# Minibinder design against an SCP domain-containing protein from Lampyrinae

Target sequence: MSILIILASLGVGSRNNVQIAAAVLSVHNQYRAKHGVPALVLDSQYLAQNSRFEHRPNNAYGENLYMGRFPGKTNLEIAQMGVKAWYDEITLYNFDVERVQSGALHFTQVVWRTSQKLGVGVGIGANGAVYLVCNYSPPGNFIGYFKPNVPKPIISQKQTRLNIWSFLDSFYCANVNILLLVYVTYKFN

Starting binder: MKRRYFIRDYWFEYDEDNDRWIAVFIVVDEETGKEYALEFEYDEDDDDIEEILLEELPEEEDE

Structure prediction before any mutation:
Amino acid sequence: MSILIILASLGVGSRNNVQIAAAVLSVHNQYRAKHGVPALVLDSQYLAQNSRFEHRPNNAYGENLYMGRFPGKTNLEIAQMGVKAWYDEITLYNFDVERVQSGALHFTQVVWRTSQKLGVGVGIGANGAVYLVCNYSPPGNFIGYFKPNVPKPIISQKQTRLNIWSFLDSFYCANVNILLLVYVTYKFN
Amino acid sequence: MKRRYFIRDYWFEYDEDNDRWIAVFIVVDEETGKEYALEFEYDEDDDDIEEILLEELPEEEDE
């Protein structure tokens, strides 16, 4: 029995919350893969269904908070926008220095190498605002430990070679009838 | 034996009475779980946040 069938069989009224948690995890792991850090897994014990936009006192996990109100967008879309907003702080981050960079502390938590588990909470405020809370275990953002835990995005020679080969393959398959076909014709005669 | 601190959260509050920004950082001692709410007047041009945070936190003993 698939997970989707199990959820439908339970008839849970929080189907959107399960979908939102899976989407939030997926977006995190897309960004983390860009940085070559291990994927997160959902923390099955995290149940932060909180409509208030505040950090909980004495929380031993790392934490990112987001609030968005966008009429016409789904709660899932707004939660995904929250993760993107955290990650986009990368434009403010200098990878070559070891220091606290307050404009990017949500981004650094998203890609923090040693964080393993993600807790996701989504709440809806009275005015239709969507609150997204993410908790990270182990926590990120240790002072003095940013460089080993926040690697630069991966830009590889394989990606460059694949782009070149994709161009050549497209040229050969789609529109290479004059220059390359002439060459091949000569060789096979 | 280096004591480690992590930043759980931060925000900035506008102090209307004094026309200034106040930075608030929630910093946690990894070993004890103790949470520190560190507040200071923030000047983006002049301040090194890491230096300020480390000055407010308990120091390691000299070794």

All structures and effects described here come from a structure prediction model rather than measurement, and real binding may differ.

## Trial 1: F6I and F12Q

In the binder's first strand, F6 lay against target Y61, P139 and F142, while F12 grazed target S102. Swapping them for isoleucine and glutamine was predicted to weaken binding. I6 no longer reached Y61, Q12 made no lasting contact, and binder Y10 lost part of its hold. The smaller side chain at position 6 may have covered the aromatic patch less well.

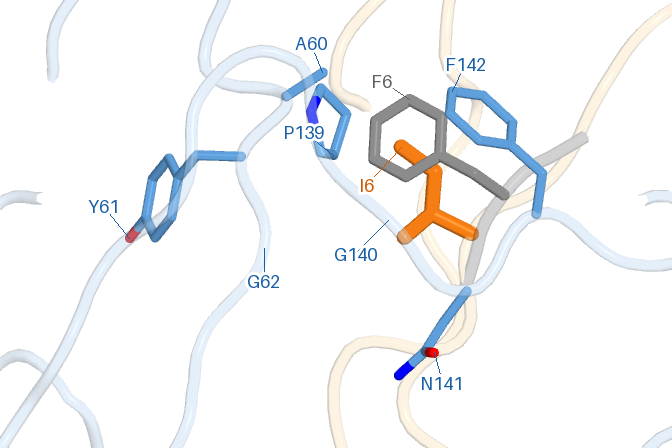
F6I beside target Y61, P139 and F142, with the old side chain gray, the new one orange and target residues blue. The close-ups each come from a single predicted structure, whose polar contacts are dashed; some don't hold up in repeat predictions, and the text doesn't count them.

## Trial 2: F6L and Y10E

F6 became leucine, and its strand neighbor Y10, which touched target S102, L105 and H106 and hydrogen-bonded to the S102 backbone, became glutamate. Computed binding went down. E10 hydrogen-bonded to S102, G103 and H106, but L6 missed Y61, as isoleucine had. Losing the ring at position 6 or placing a charge beside L105 could have been responsible.

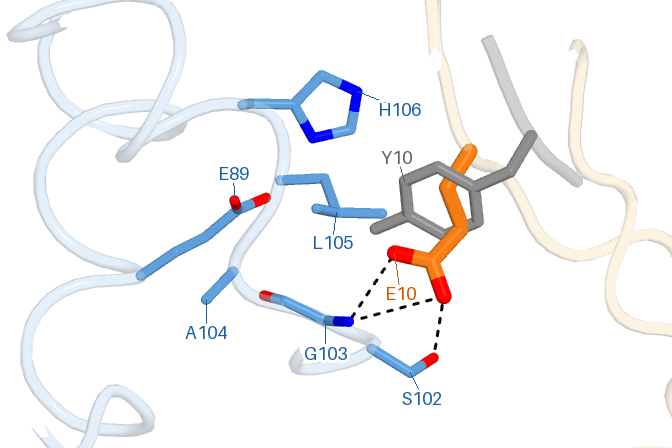
Y10E near target S102, G103, L105 and H106.

## Trial 3: I7T and R8K

Binder I7 nestled against target V100, L105 and I143 and shared a backbone hydrogen bond with N141. R8 only brushed target H55, N59, Y61 and E63. With threonine and lysine there, the design was much less likely to bind, by the model, which could not place it confidently. A polar group in the hydrophobic cluster was the likelier cause, since lysine retained arginine's charge.

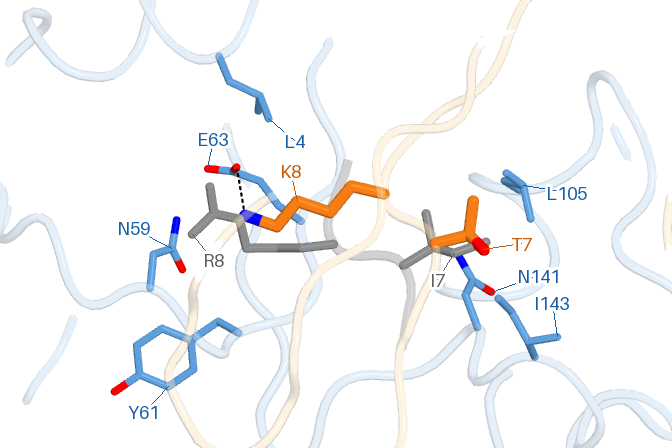
I7T and R8K among target Y61, E63, L105 and I143.

## Trial 4: D9S and Y10V

Binder D9, in slight contact with target L65, became serine, and Y10, against target S102, L105 and H106, became valine. Computed binding went up, and this became the running best.

The binder shifted. S9 hydrogen-bonded to target E63, while V10 sat against L105 and H106, its backbone bonding to H106. Binder R8 gained a backbone bond with E63, F25 reached L105, and E51 formed a salt bridge with target R99, although binder L53 and L54 left target I143. Removing a negative charge near E63 and fitting a compact, strand-favoring valine may both have helped the strand settle.

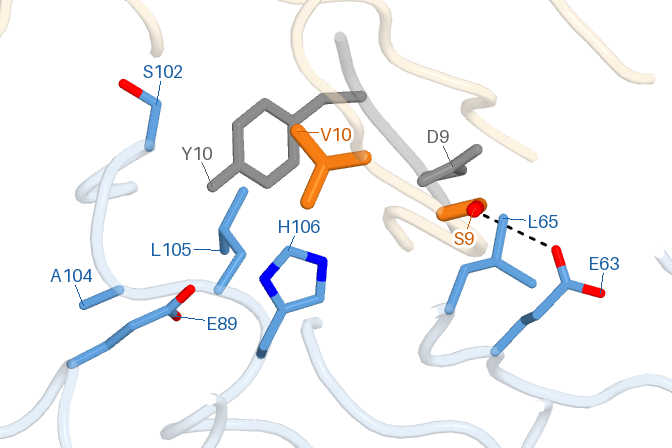
D9S and Y10V with target E63, L65, L105 and H106.

## Trial 5: E30H and D46E

Both swaps were in binder loops, where E30 rested on target F142 and D46 had no stable partner. Computed binding hardly moved, so neither was kept. H30 still met F142 and E46 stayed free, suggesting that the F142 contact did not require a negative charge.

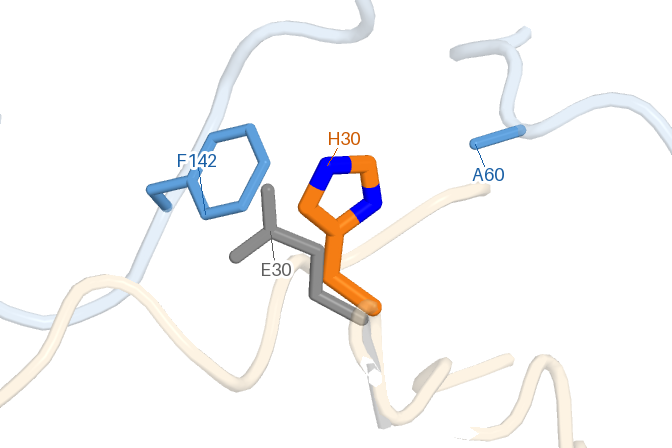
E30H near target A60 and F142.

## Trial 6: E30D and D48Q

E30, against target F142, was shortened to aspartate, and binder helix residue D48, at the fringe of target R99, became glutamine. The design was about as likely to bind as the running best, by the model. Both contacts persisted, so the charge at position 48 apparently mattered little in this pose.

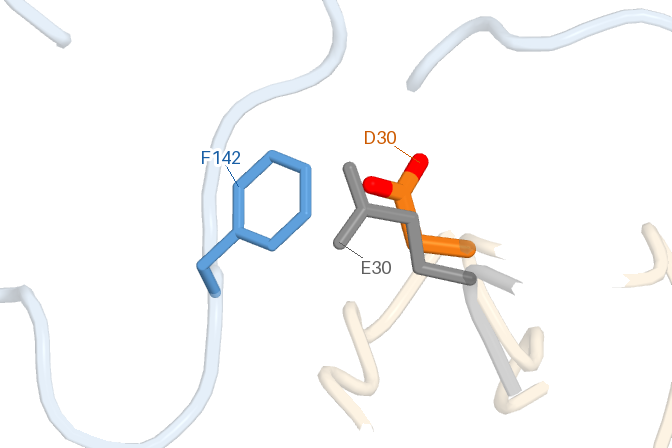
E30D beside target F142.

## Trial 7: I7A and D48K

Alanine replaced I7, which touched target V100, L105 and I143, and lysine replaced D48 near R99. The result was expected to be a far weaker binder. A7 kept its backbone bonding to N141 but lost the hydrophobic contacts, and K48 found no partner. The pose shifted, breaking binder backbone bonds to target E63 and H106. A methyl group was probably too small for the cluster, though lysine near R99 may have added repulsion.

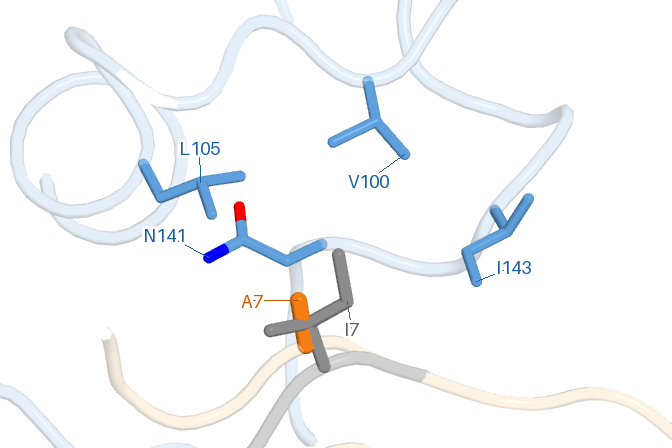
I7A with target V100, L105, N141 and I143.

## Trial 8: R8K and E30H

In the running best, R8 leaned on target Y61 and hydrogen-bonded to the backbones of Y61 and E63, while E30 touched F142. Lysine and histidine left computed binding essentially unchanged. In a shifted pose, K8 lost Y61 but kept the backbone bond with E63, and H30 stayed on F142. This tolerance of lysine pointed further toward I7T as the problem in trial 3.

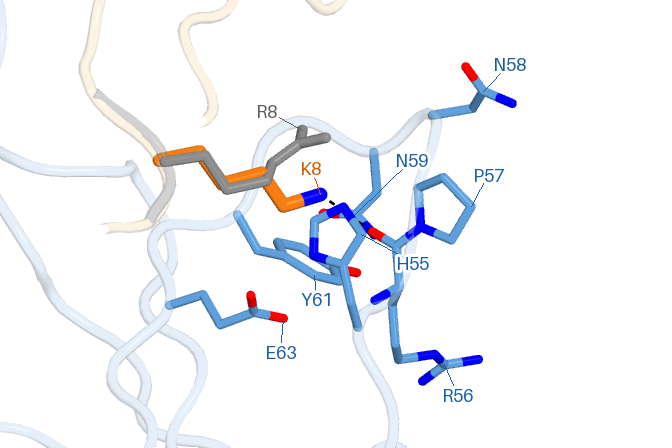
R8K near target N59, Y61 and E63.

## Trial 9: R8M and F12L

R8, the partner of target Y61 and E63, became methionine, and F12, just reaching target S102, became leucine. The pair was predicted neither to strengthen nor to weaken binding. The binder moved, and L12 had no steady contact, but M8 still lay against Y61 and kept the E63 backbone bond. A positive charge seemed dispensable at position 8.

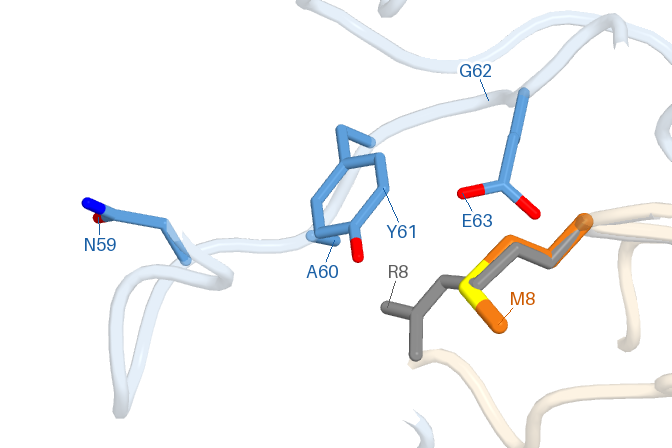
R8M beside target Y61 and E63.

## Trial 10: K2F and Y42F

Phenylalanine replaced the binder's loop residues K2, which grazed target Y145, and Y42, which grazed target S102 and G103. This design was less likely to bind, by the model. F2 remained marginal and F42 lost contact. As the pose changed, binder V10 left H106 and F25 left L105. Those losses may explain the drop, but why such peripheral swaps moved the binder was unclear.

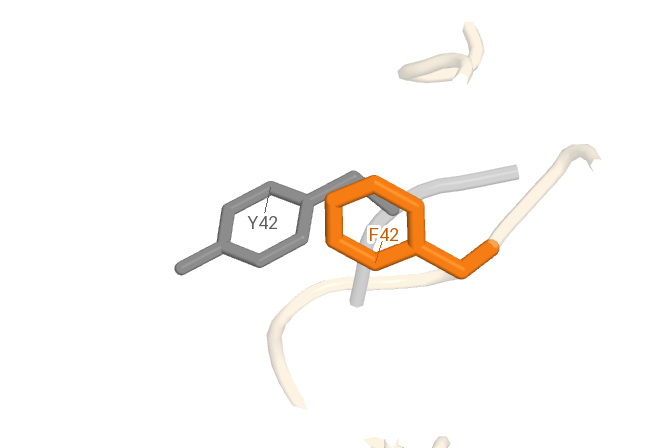
Y42F, with the old binder laid onto the new pose and no target residue close enough to draw.

## Trial 11: V10Q and D47Y

V10, against target L105 and H106, became glutamine. Binder helix residue D47, which skimmed the target loop from R99 to S102, became tyrosine. Computed binding fell. Q10 touched S102 and L105 but not H106, Y47 made no stable contact, and the shifted binder lost its E51 salt bridge to R99. Losing either valine's compact fit or the acid near that loop could account for it.

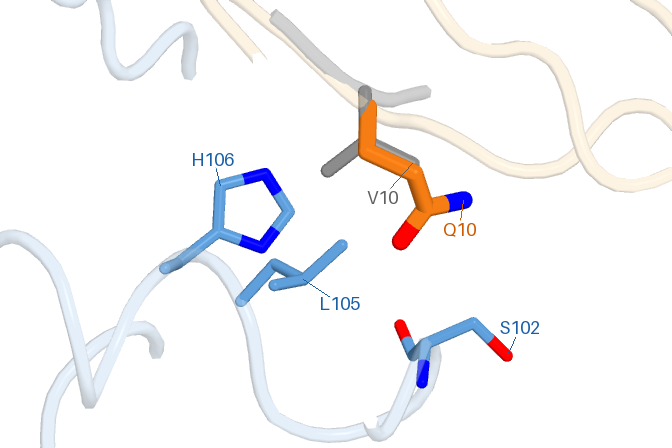
V10Q with target S102, L105 and H106.

## Trial 12: F25L and E50L

F25, in the binder's second strand, touched target S102 and L105. E50, in its helix, lay against target V100 and I143 and hydrogen-bonded to the V100 backbone. Leucine at both was predicted to strengthen binding, and the design became the running best.

L25 kept only L105, L50 kept only V100, and binder F40 reached S102. Leucine may have suited the nonpolar V100 better than a carboxylate, which is costly to shield from water, but neither swap was tested alone.

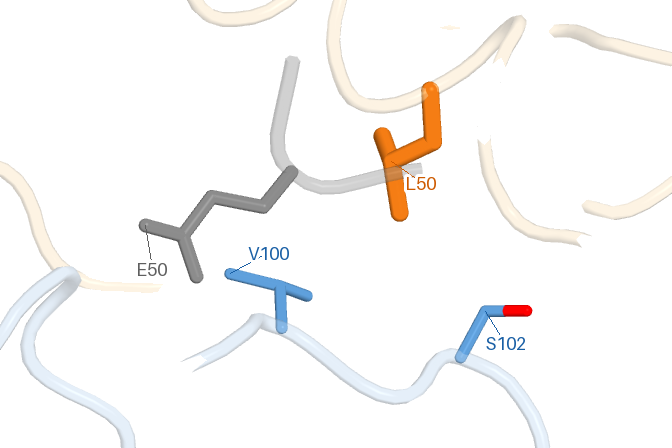
E50L near target V100 and S102, with the old binder laid onto the new pose.

## Trial 13: R8T and E30L

R8 now rested on target Y61 and bonded to the backbones of N59, Y61 and E63, while E30 still met F142. Swapping in threonine and leucine sent computed binding sharply down, leaving no reliable pose. Short, branched threonine may have failed where the longer lysine and methionine were tolerated. Leucine, unlike the polar residues tried at position 30, could also have been at fault.

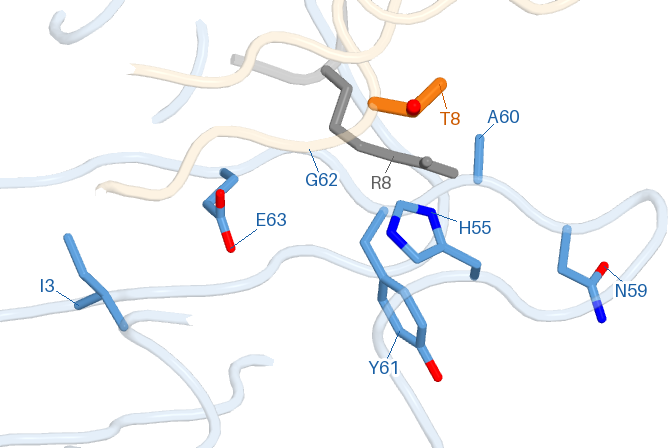
R8T near target N59, Y61 and E63.

## Trial 14: F6W and R8K

F6, now against target A60, P139 and F142, became tryptophan, and R8, along target N59, Y61 and E63, became lysine. The design was expected to be neither a stronger nor a weaker binder. W6 added Y61 to the old contacts. K8 traded Y61 for H55 and R56 while still bonding to N59 and E63. The patch evidently had room for a larger ring, without a net gain.

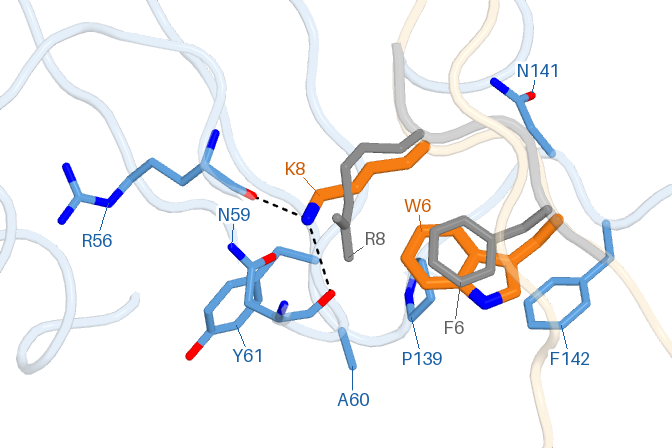
F6W and R8K with target R56, N59, Y61, P139 and F142.

## Trial 15: D46E and D47R

Binder D46 had no steady partner, whereas D47 now hydrogen-bonded to both the side chain and backbone of target S102. With glutamate and arginine in their places, the design was far less likely to bind, by the model. The pose shifted and E46 reached R99 and S102, but R47 had no lasting contact. Since D46E had been tolerated in trial 5, the likelier cause was replacing a short hydrogen-bond acceptor with a long cation near R99.

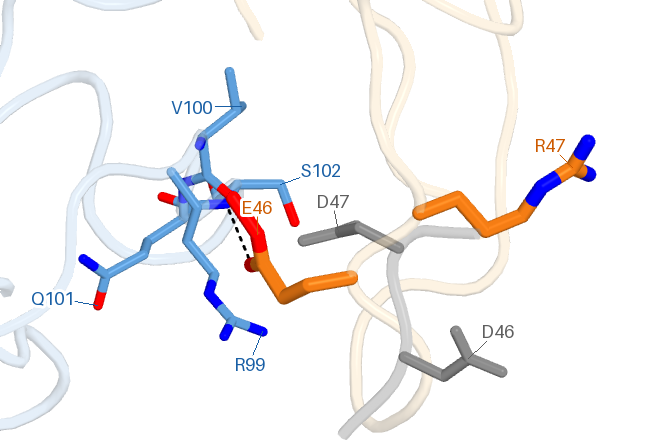
D46E and D47R by target R99 and S102, with the old binder laid onto the new pose.

## Trial 16: I7V and W11F

I7, against target V100, L105 and I143, was trimmed to valine, and binder W11, lightly touching target I3 and L65, became phenylalanine. A weaker binder was expected from this pair. V7 kept L105 and the N141 backbone bond but no longer reached V100 or I143, and F11 lost contact. Even one missing carbon at position 7 seemed to matter, though W11F may have contributed.

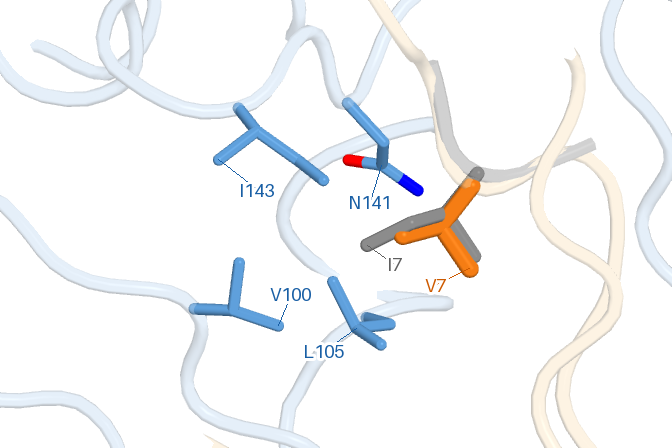
I7V with target V100, L105, N141 and I143.

## Trial 17: F6W and D47R

Tryptophan replaced F6, against target A60, P139 and F142, and arginine replaced D47, the hydrogen-bond partner of target S102. This was predicted to weaken binding greatly. W6 again added Y61, but R47 held nothing, and binder F40 also left S102. With F6W tolerated in trial 14, D47R was the probable cause, as in trial 15.

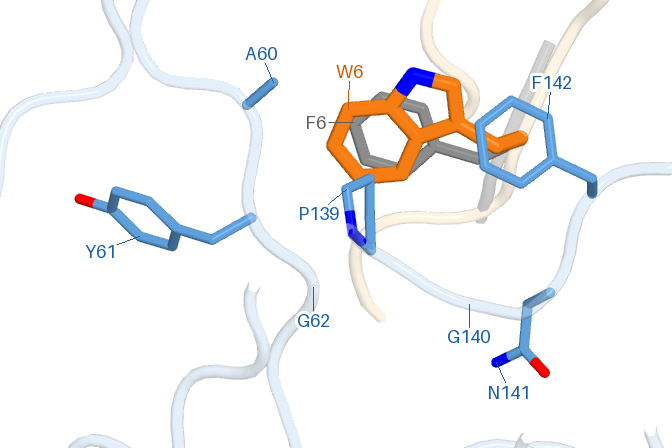
F6W beside target A60, Y61, P139 and F142.

## Trial 18: E31D and D43Q

Binder loop residues E31 and D43, neither in steady contact with the target, became aspartate and glutamine. Computed binding stayed about level. The pose shifted, but both residues remained outside the interface, probably explaining the lack of effect.

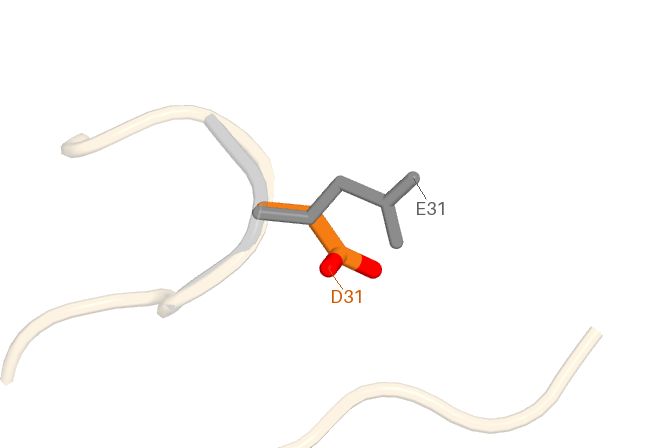
E31D, with no target residue near enough to draw.

## The final design

The best design came from trial 12 and carried D9S, Y10V, F25L and E50L. It had a confidently predicted interface and was expected to be a much stronger binder than the start.

Final binder: MKRRYFIRSVWFEYDEDNDRWIAVLIVVDEETGKEYALEFEYDEDDDDILEILLEELPEEEDE

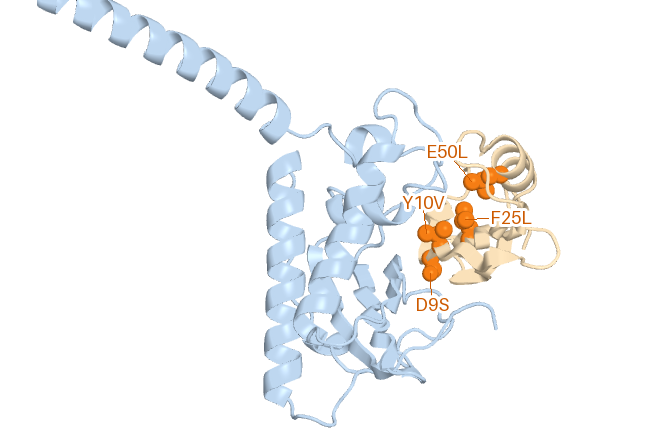
The final complex, with the target pale blue, the binder pale orange and side chains that differ from the start as orange spheres.

## What this target wants

The predictions favored a binder strand whose backbone bonds to target I143, N141, E63 and H106 through positions 5, 7, 8 and 10. Isoleucine at 7 appeared central, spanning target V100, L105 and I143; every design with a smaller or polar residue there lost computed binding. Position 6 favored an aromatic ring against target P139 and F142, and position 8 accepted long, flexible side chains, charged or not. Serine at 9 beside target E63 and valine at 10 against L105 and H106 were favored together.

Beyond that strand, the model preferred leucines at binder 25 and 50, facing target L105 and V100, and aspartate at 47 to accept hydrogen bonds from target S102. Binder D48 and E51 formed salt bridges with target R99 in the final pose, while position 30 tolerated several polar residues against target F142.

Because swaps came in pairs, individual effects remain inferences. The predictions argued most clearly against shrinking I7 or putting arginine at 47, and more tentatively against aliphatic residues at 6, glutamate or glutamine at 10, and the pairs R8T with E30L and K2F with Y42F.